Target, iron donor protein CyaY from a Rickettsiales bacterium: MSSNFLDLANKTLNEIVILLSEFDDEKFEIDFIDNNLNIEFDNGKLFIISIHEPTSQLWLSSPISGAHHFHQVLKDDLSSWQSTRNKEINLFNIIKTEIKKEINEP
Starting binder, an 88-residue helical minibinder: MSLKEIAKILKEAFEELYERAKKYEGDTQAQMIENFAKFYIEEAENILNGDYSEDEIYEAVIEMADDLIQLLRELEAVEKKKKKKKKQ

Predicted starting complex, target first:
Amino acid sequence: MSSNFLDLANKTLNEIVILLSEFDDEKFEIDFIDNNLNIEFDNGKLFIISIHEPTSQLWLSSPISGAHHFHQVLKDDLSSWQSTRNKEINLFNIIKTEIKKEINEP
Amino acid sequence: MSLKEIAKILKEAFEELYERAKKYEGDTQAQMIENFAKFYIEEAENILNGDYSEDEIYEAVIEMADDLIQLLRELEAVEKKKKKKKKQ
């Protein structure tokens, strides 16, 4: 278990909260509970980002794209969280893209 | 045993995981486990309906099996936490 991982993971979740604050949209609410970042939309759709210490990963449950695991490609680089399943998927980009998509749903 | 037969076995395991996690309503970690299980149940159904190539099925089955192991460990931790609370 790595305390350095937990510090980086928490910093990453905080950066995601900052990113989401720029949307300032009444369509969703953010809760950070027990190392889980919950993003819940008025229509009931729920994104959960969880810190998974045993694998040193961040796990995303997306109502649009499903289950994702992210690992840090460059140590100590908060922007380097890449999907273990698809190297083209970056954590910040997928959150930004999918939250924007959900906000624009009629 | 074919890849689709393995996917069916994994689907049944995720269905059991889903039901176990659902018992811990209000626990955020259990909710995450529940959501992952639901996603994999749906993915297994898509595999069984023939939507994937053999290579895609192979990769999915490996990832499903690996996640099943991790999610079972996570759920056991949730269960132990709740038993400890009831004792106190």

The site on CyaY was mostly strand surface. Its nonpolar part included I48, L60 and the broad aromatic ring of W59. Around these lay polar residues (N36, N38, S50, S61), a small-residue patch at G66 and A67, histidines H52, H68 and H69, and the positively charged R85 in a loop. The binder met this surface with two helices. From helix 2, M32 and F36 covered the nonpolar center, while F39 and Y40 reached toward A67 and R85. From helix 3, E63 and D67 faced R85, and Q70, L71 and E74 lay near W59 and H52.

The structures and the binding outcomes below are all model predictions; no experiment has tested any of them. The starting binder was the first running best.

## Variant 1: E63L

E63 sat on helix 3 of the binder, where it packed against the target's R85 and formed a salt bridge with it. The mutation put leucine there. Carrying E63L, the binder was predicted to bind worse than the running best, which stayed in place. The model did not settle on a placement for L63. A likely reason is that leucine offers neither charge nor hydrogen bonding at a polar spot.

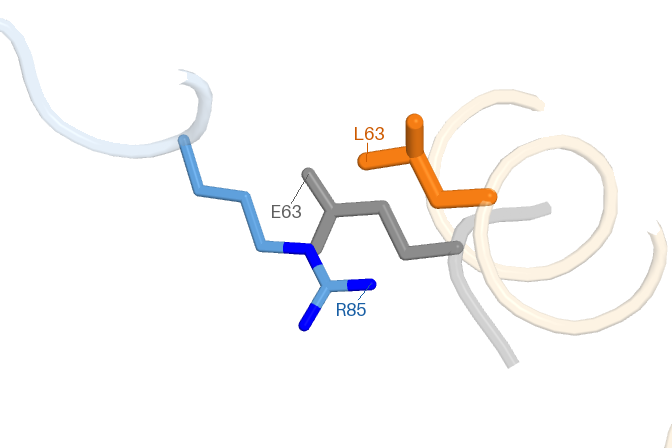
E63L beside the target's R85, with the old side chain in gray, the new one in orange and the target in blue. The close-ups each come from a single predicted structure, whose polar contacts are dashed; the discussion ignores those that don't recur across predictions.

## Variant 2: Q29D/M32R/E63Y

Three binder residues changed together. On helix 2, Q29 had hydrogen-bonded to the target's S50, and M32 had packed across I48, S50, W59, L60 and S61. On helix 3, E63 had paired with R85. Were the binder to take on Q29D/M32R/E63Y, the predicted result would be a large loss of binding, so the running best was kept. None of the three new side chains had a reliable modelled position. Arginine's charge probably suited the nonpolar surface under residue 32 poorly, but the variant cannot divide the blame.

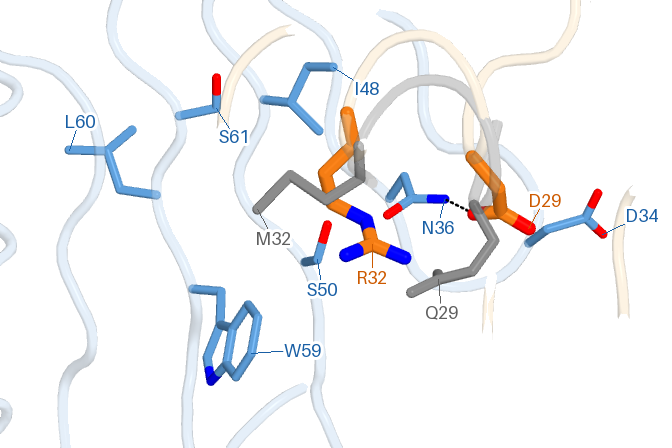
M32R and Q29D near the target's N36, I48, S50, W59 and L60.

## Variant 3: F39K

F39, on helix 2 of the binder, packed against the target's G66 and A67. The mutation replaced its aromatic ring with a long, positively charged chain. Predicted binding strength for the F39K variant seemed far lower than for the running best, which did not change. K39 could not be placed with confidence. The likely problem was a polar, charged chain set against a small, nonpolar patch.

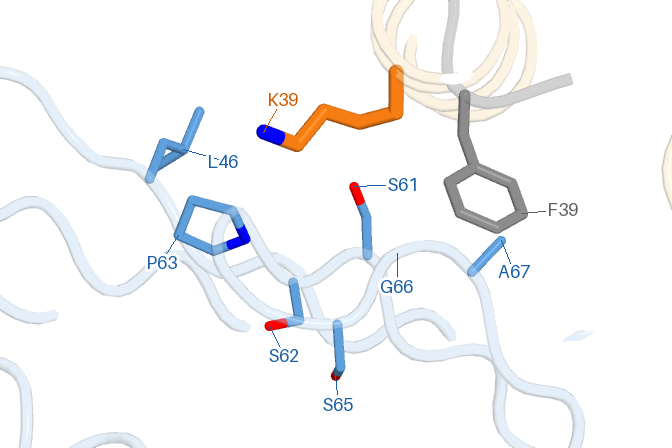
F39K near the target's S61, S62, G66 and A67.

## Variant 4: D67I

D67 sat on helix 3, packed on the target's W59, hydrogen-bonded to H69 and formed a salt bridge with R85. Isoleucine took its place. With D67I introduced, the predicted affinity of the binder for the target fell steeply, and the mutation was not carried forward. The modelled position of I67 was uncertain. Isoleucine can neither hydrogen-bond through its side chain nor pair with a positive charge, which probably accounts for much of the loss.

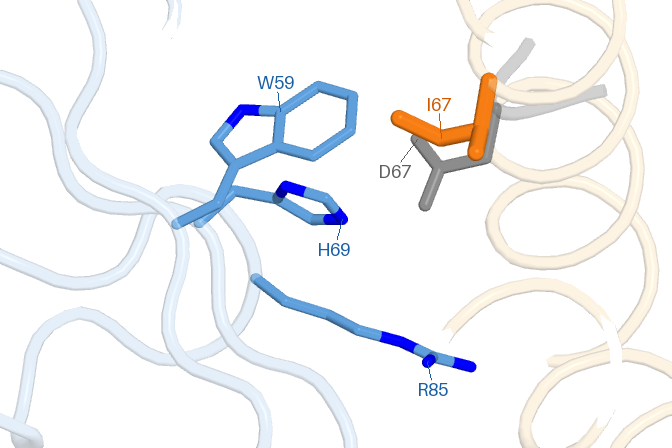
D67I near the target's W59, H69 and R85.

## Variant 5: F39Q

This mutation returned to F39, still packed on the target's G66 and A67, and tried glutamine, which is polar but uncharged. Carrying F39Q, the binder was predicted to bind far worse than the running best, and the earlier design was retained. Q39 had no dependable placement. Since lysine had also done badly here, charge alone is unlikely to be the cause; a long polar side chain seems a poor match for this patch.

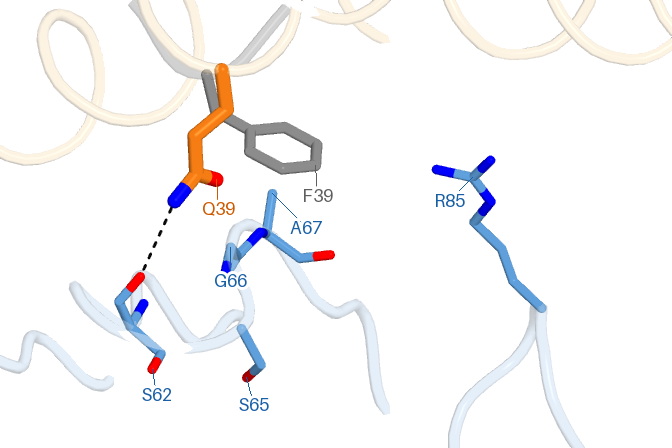
F39Q near the target's S62, G66, A67 and R85.

## Variant 6: Q31K

Q31, on helix 2, packed against the target's I48. The mutation exchanged it for lysine, similar in length but positively charged. Were the binder to take on Q31K, the predicted result would be an improvement in binding, and this variant became the running best. K31 still packed against I48, with no new partner, so the contacts do not explain the gain.

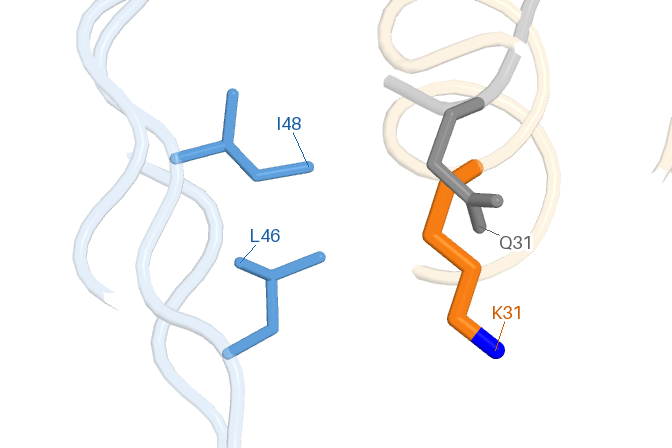
Q31K near the target's L46 and I48.

## Variant 7: M32Y/E63D/Q70H

The next three mutations were made together on the K31 design. M32 covered the target's I48, S50, W59, L60 and S61; E63 paired with R85; and Q70, on helix 3, packed against H52 and W59. Predicted binding strength for the M32Y/E63D/Q70H variant seemed far lower than for the running best, so K31 was kept without these additions. The model was unsure where all three new side chains belonged. Tyrosine's hydroxyl may have fitted badly on a largely nonpolar surface, though the other two mutations could equally have contributed.

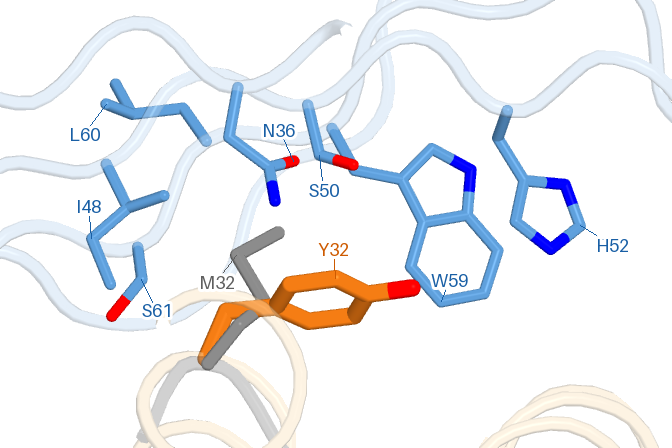
M32Y, with the variant laid onto the earlier design's pose, near the target's I48, S50, W59 and L60.

## Variant 8: M32F/D66T/Q70H

Here phenylalanine replaced M32 at the same nonpolar surface, and Q70, beside the target's H52 and W59, again became histidine. The third mutation, D66T, was on helix 3 at a position without steady target contact. With M32F/D66T/Q70H introduced, the predicted affinity of the binder for the target rose, and all three mutations entered the running best. F32 packed on I48, S50, W59 and S61, giving up L60. H70 kept H52 and W59 and added T55, while K31 lost its contact with I48. Phenylalanine's nonpolar ring probably suited the surface around W59, but the gain belongs to the set.

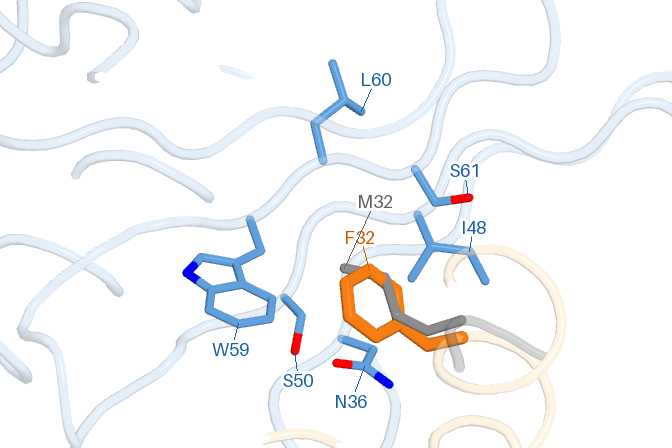
M32F near the target's I48, S50, W59, L60 and S61.

## Variant 9: F36Y

F36, near the middle of helix 2, packed against the target's W59, L60, S61, A67 and H69. The mutation added a hydroxyl to its ring. Carrying F36Y, the binder was predicted to bind worse than the running best, so F36 was restored. Y36 kept every one of those contacts, and its side chain gained hydrogen bonds to the backbone of L60 and H68. The contacts therefore do not account for the loss; one possibility is the cost of burying a polar hydroxyl.

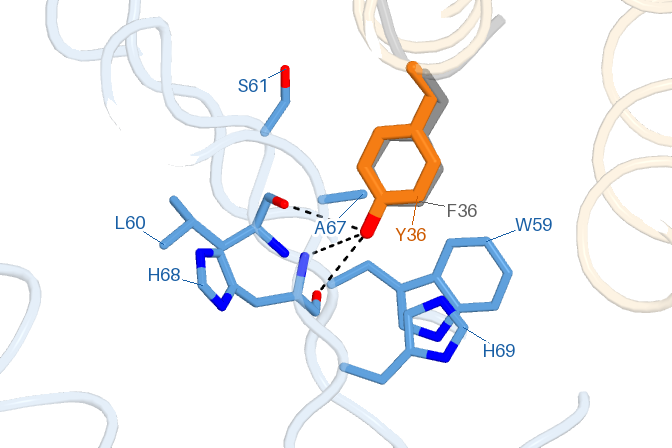
F36Y near the target's W59, L60, S61, A67, H68 and H69.

## Variant 10: F39A

In the running best, F39 touched the target's S61 and S62 as well as G66 and A67. Alanine removed most of that bulk. Were the binder to take on F39A, the predicted result would be an improvement in binding, and the variant became the running best. A39 kept G66 and A67. Elsewhere, N35 gained packing on I48, and E63 now packed on and hydrogen-bonded to H69, though it no longer packed on R85. Q29 lost a hydrogen bond to N36, and F32 lost S61. A small nonpolar residue probably fits this patch better than a bulky ring or the long polar chains tried before.

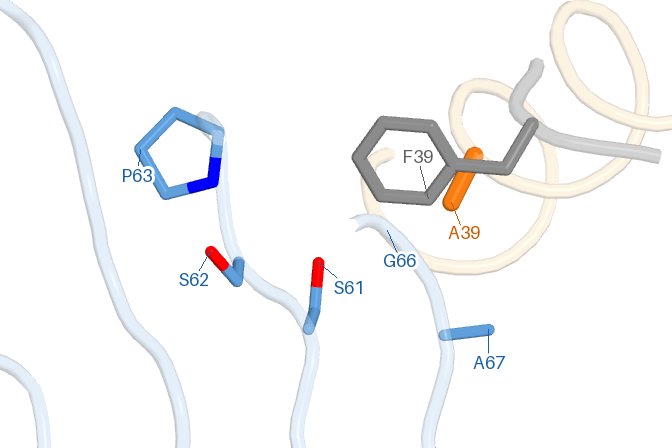
F39A near the target's S61, S62, G66 and A67.

## Variant 11: F32L/E43Q/E63V

F32 now packed on the target's I48, S50 and W59. E43, toward the end of helix 2, formed a salt bridge with R85, and E63 both contacted H69 and paired with R85. All three were replaced at once. Predicted binding strength for the F32L/E43Q/E63V variant seemed far lower than for the running best, which was left unchanged. L32 kept only I48, Q43 hydrogen-bonded to R85, and V63 made only slight contact with H69 and R85. T28 also lost its backbone hydrogen bond to N36. Losing two negative charges near R85 is a plausible cause, but the mutations were not separated.

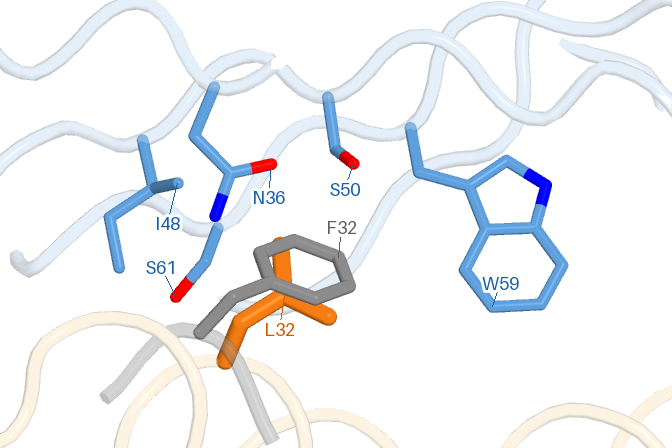
F32L near the target's I48, S50, W59 and S61.

## Variant 12: S53T/A60I/E63R

S53 lay in a binder loop away from the target, and A60, on helix 3, only grazed R85. E63 contacted H69 and paired with R85; its mutation reversed the charge. With S53T/A60I/E63R introduced, the predicted affinity of the binder for the target held steady, and the running best was not replaced. T53 and I60 had no steady target contact. R63 packed on H69 and R85, putting like charges close together. Arginine's length and polarity may have offset that repulsion, though the companion mutations leave this open.

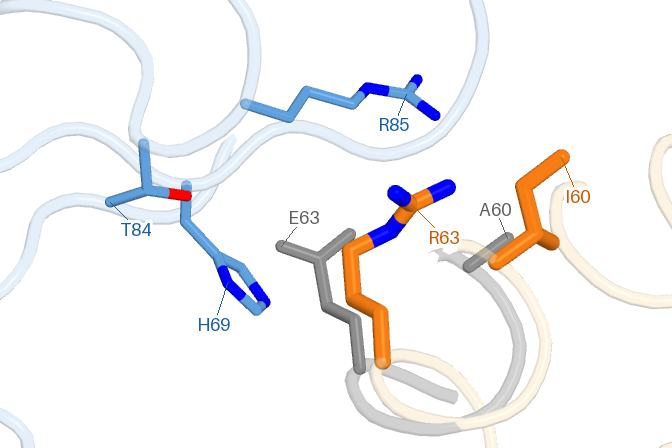
E63R and A60I near the target's H69, T84 and R85.

## Variant 13: E43D

This single mutation shortened E43, the helix 2 partner of the target's R85, while keeping its negative charge. Carrying E43D, the binder was predicted to bind far worse than the running best, and E43 was kept. D43 still formed the salt bridge, so the contacts do not explain so large a drop. The shorter side chain may have imposed a strain that a contact list does not show.

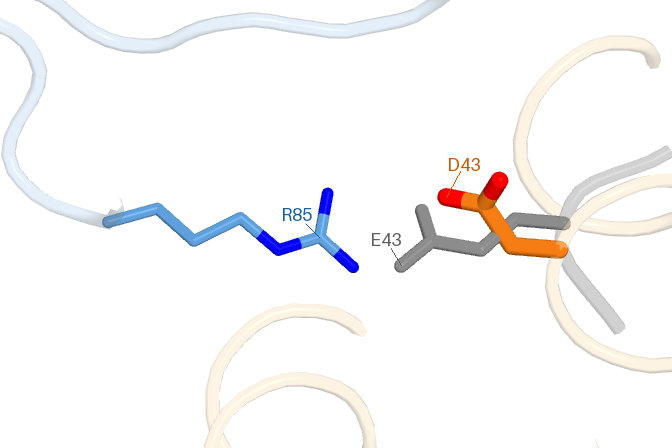
E43D beside the target's R85.

## Variant 14: F32M/F36A/E74S

F32 returned to methionine at the I48, S50 and W59 surface. F36, spread over W59, L60, S61, A67 and H69, became alanine, and E74, hydrogen-bonded to H52 from helix 3, became serine. Were the binder to take on F32M/F36A/E74S, the predicted result would be a large loss of binding, and none of the mutations was carried forward. The new side chains had no trustworthy positions. Alanine is probably too small to cover the area F36 had filled, but the shares of the three cannot be told apart.

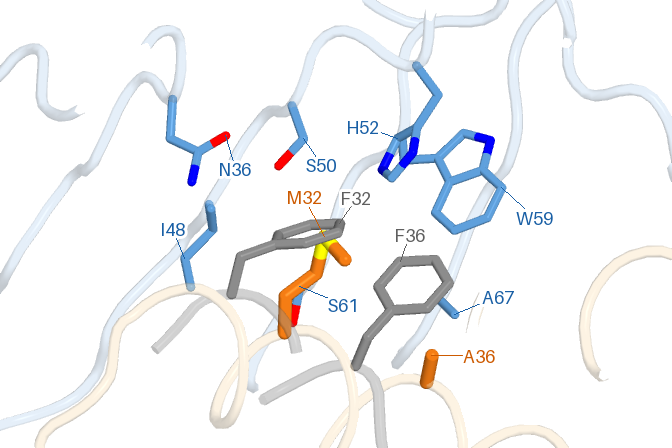
F32M and F36A near the target's I48, S50, W59, S61 and A67.

## Variant 15: E43T

Threonine, shorter and uncharged, was tried in place of E43 and its salt bridge to the target's R85. Predicted binding strength for the E43T variant seemed lower than for the running best, so glutamate remained. T43 had no steady contact with the target, and the lost charge pairing is the likely reason. Why this loss was smaller than that of E43D, which kept the salt bridge, is not clear from the contacts.

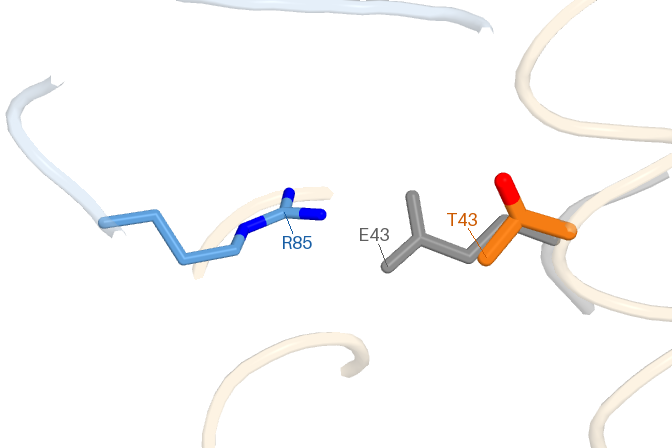
E43T beside the target's R85.

## Variant 16: A13E/K31Q/A60I

A13, on helix 1, had no steady target contact, and A60 only skimmed R85. K31 packed on L46; its mutation restored the original glutamine in a background that now held F32, A39, T66 and H70. With A13E/K31Q/A60I introduced, the predicted affinity of the binder for the target rose, and the variant became the running best. E13 stayed clear of the target, and I60 still only skimmed R85. Q31 kept L46 and gained a hydrogen bond to N38, while D67 added packing on H69. Glutamine's ability to bond with N38 may have helped, but the mutations came together.

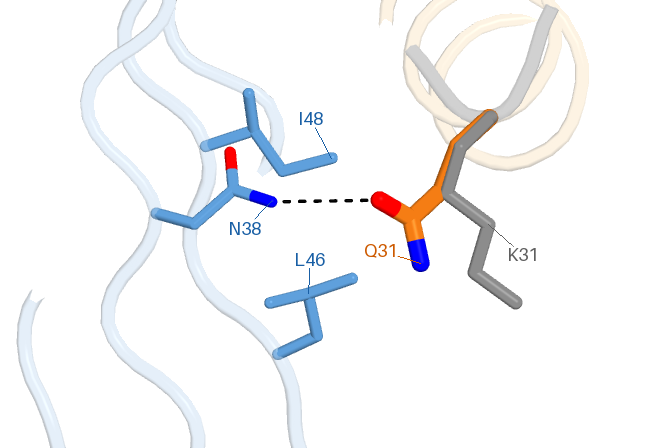
K31Q near the target's N38, L46 and I48.

## Variant 17: T28A/E43D/K82Y

T28, at the start of helix 2, packed on the target's D34 and N36, and its backbone hydrogen-bonded to N36. E43 paired with R85, and K82, far along helix 3, had no steady target contact. Carrying T28A/E43D/K82Y, the binder was predicted to bind far worse than the running best, which remained in place. A28 made only slight contact with L46 and I48, and D43 kept its salt bridge. Y82 stayed off the target. Q31 lost N38 and L46, and N35 exchanged packing on I48 for a hydrogen bond to S61. F36 gained H68 and H69. E43D had already brought a large predicted loss alone, so it may have contributed here.

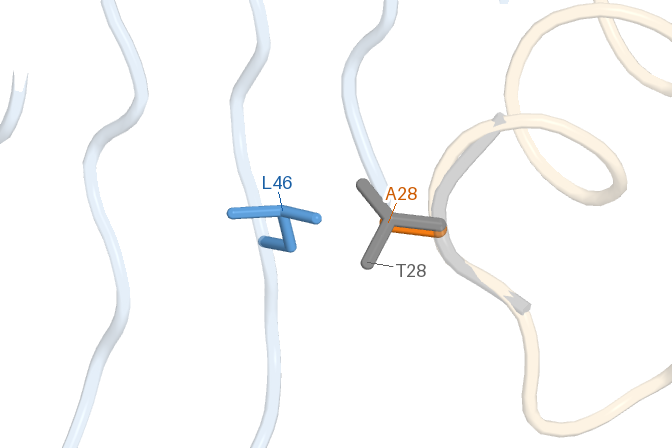
T28A, with the old binder laid onto the new pose, near the target's L46.

## The overall best

The A13E/K31Q/A60I variant finished as the overall best, predicted to bind far better than the start. It differed from the starting binder by A13E, M32F, F39A, A60I, D66T and Q70H, with position 31 back to glutamine.

Final binder: MSLKEIAKILKEEFEELYERAKKYEGDTQAQFIENFAKAYIEEAENILNGDYSEDEIYEIVIEMATDLIHLLRELEAVEKKKKKKKKQ

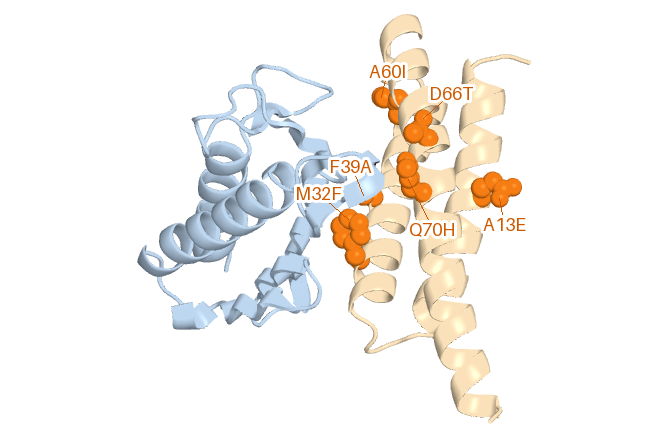
The whole final complex, with the target in pale blue, the binder in pale orange and the side chains that differ from the start as orange spheres.

## What this target wants from a binder

The predictions favor a nonpolar, aromatic center on helix 2. F36 covers the target's W59, L60, S61 and A67, and even an added hydroxyl was predicted to weaken binding. At position 32, phenylalanine against I48, S50 and W59 is the favored choice, although every change there came with others.

Position 39 gives the clearest lesson. Beside G66 and A67, small, nonpolar alanine was favored over phenylalanine, while lysine and glutamine were each predicted to be far worse.

Around R85 and H69, the predictions favor keeping E43 and D67. Both replacements tested alone at 43 lost, including aspartate, so a negative charge by itself is not enough. Isoleucine at 67 was a large predicted loss. Position 63 is less strict: leucine alone was worse, but arginine held level in a combination, so a long polar side chain looks safer than a greasy one.

At the edges, Q31 can reach N38 and L46, though lysine also helped in an earlier background. H70 meets H52 and T55, but it appeared in both a losing and a winning combination. T28 and E74 contact N36 and H52, respectively, and were changed only alongside other residues, so their own worth is unsettled. The effects of A13E, A60I and D66T, which made little or no target contact, were not isolated either.

What the predictions most advise against is long polar chains at 39, a greasy residue at 67, and any shortening of E43.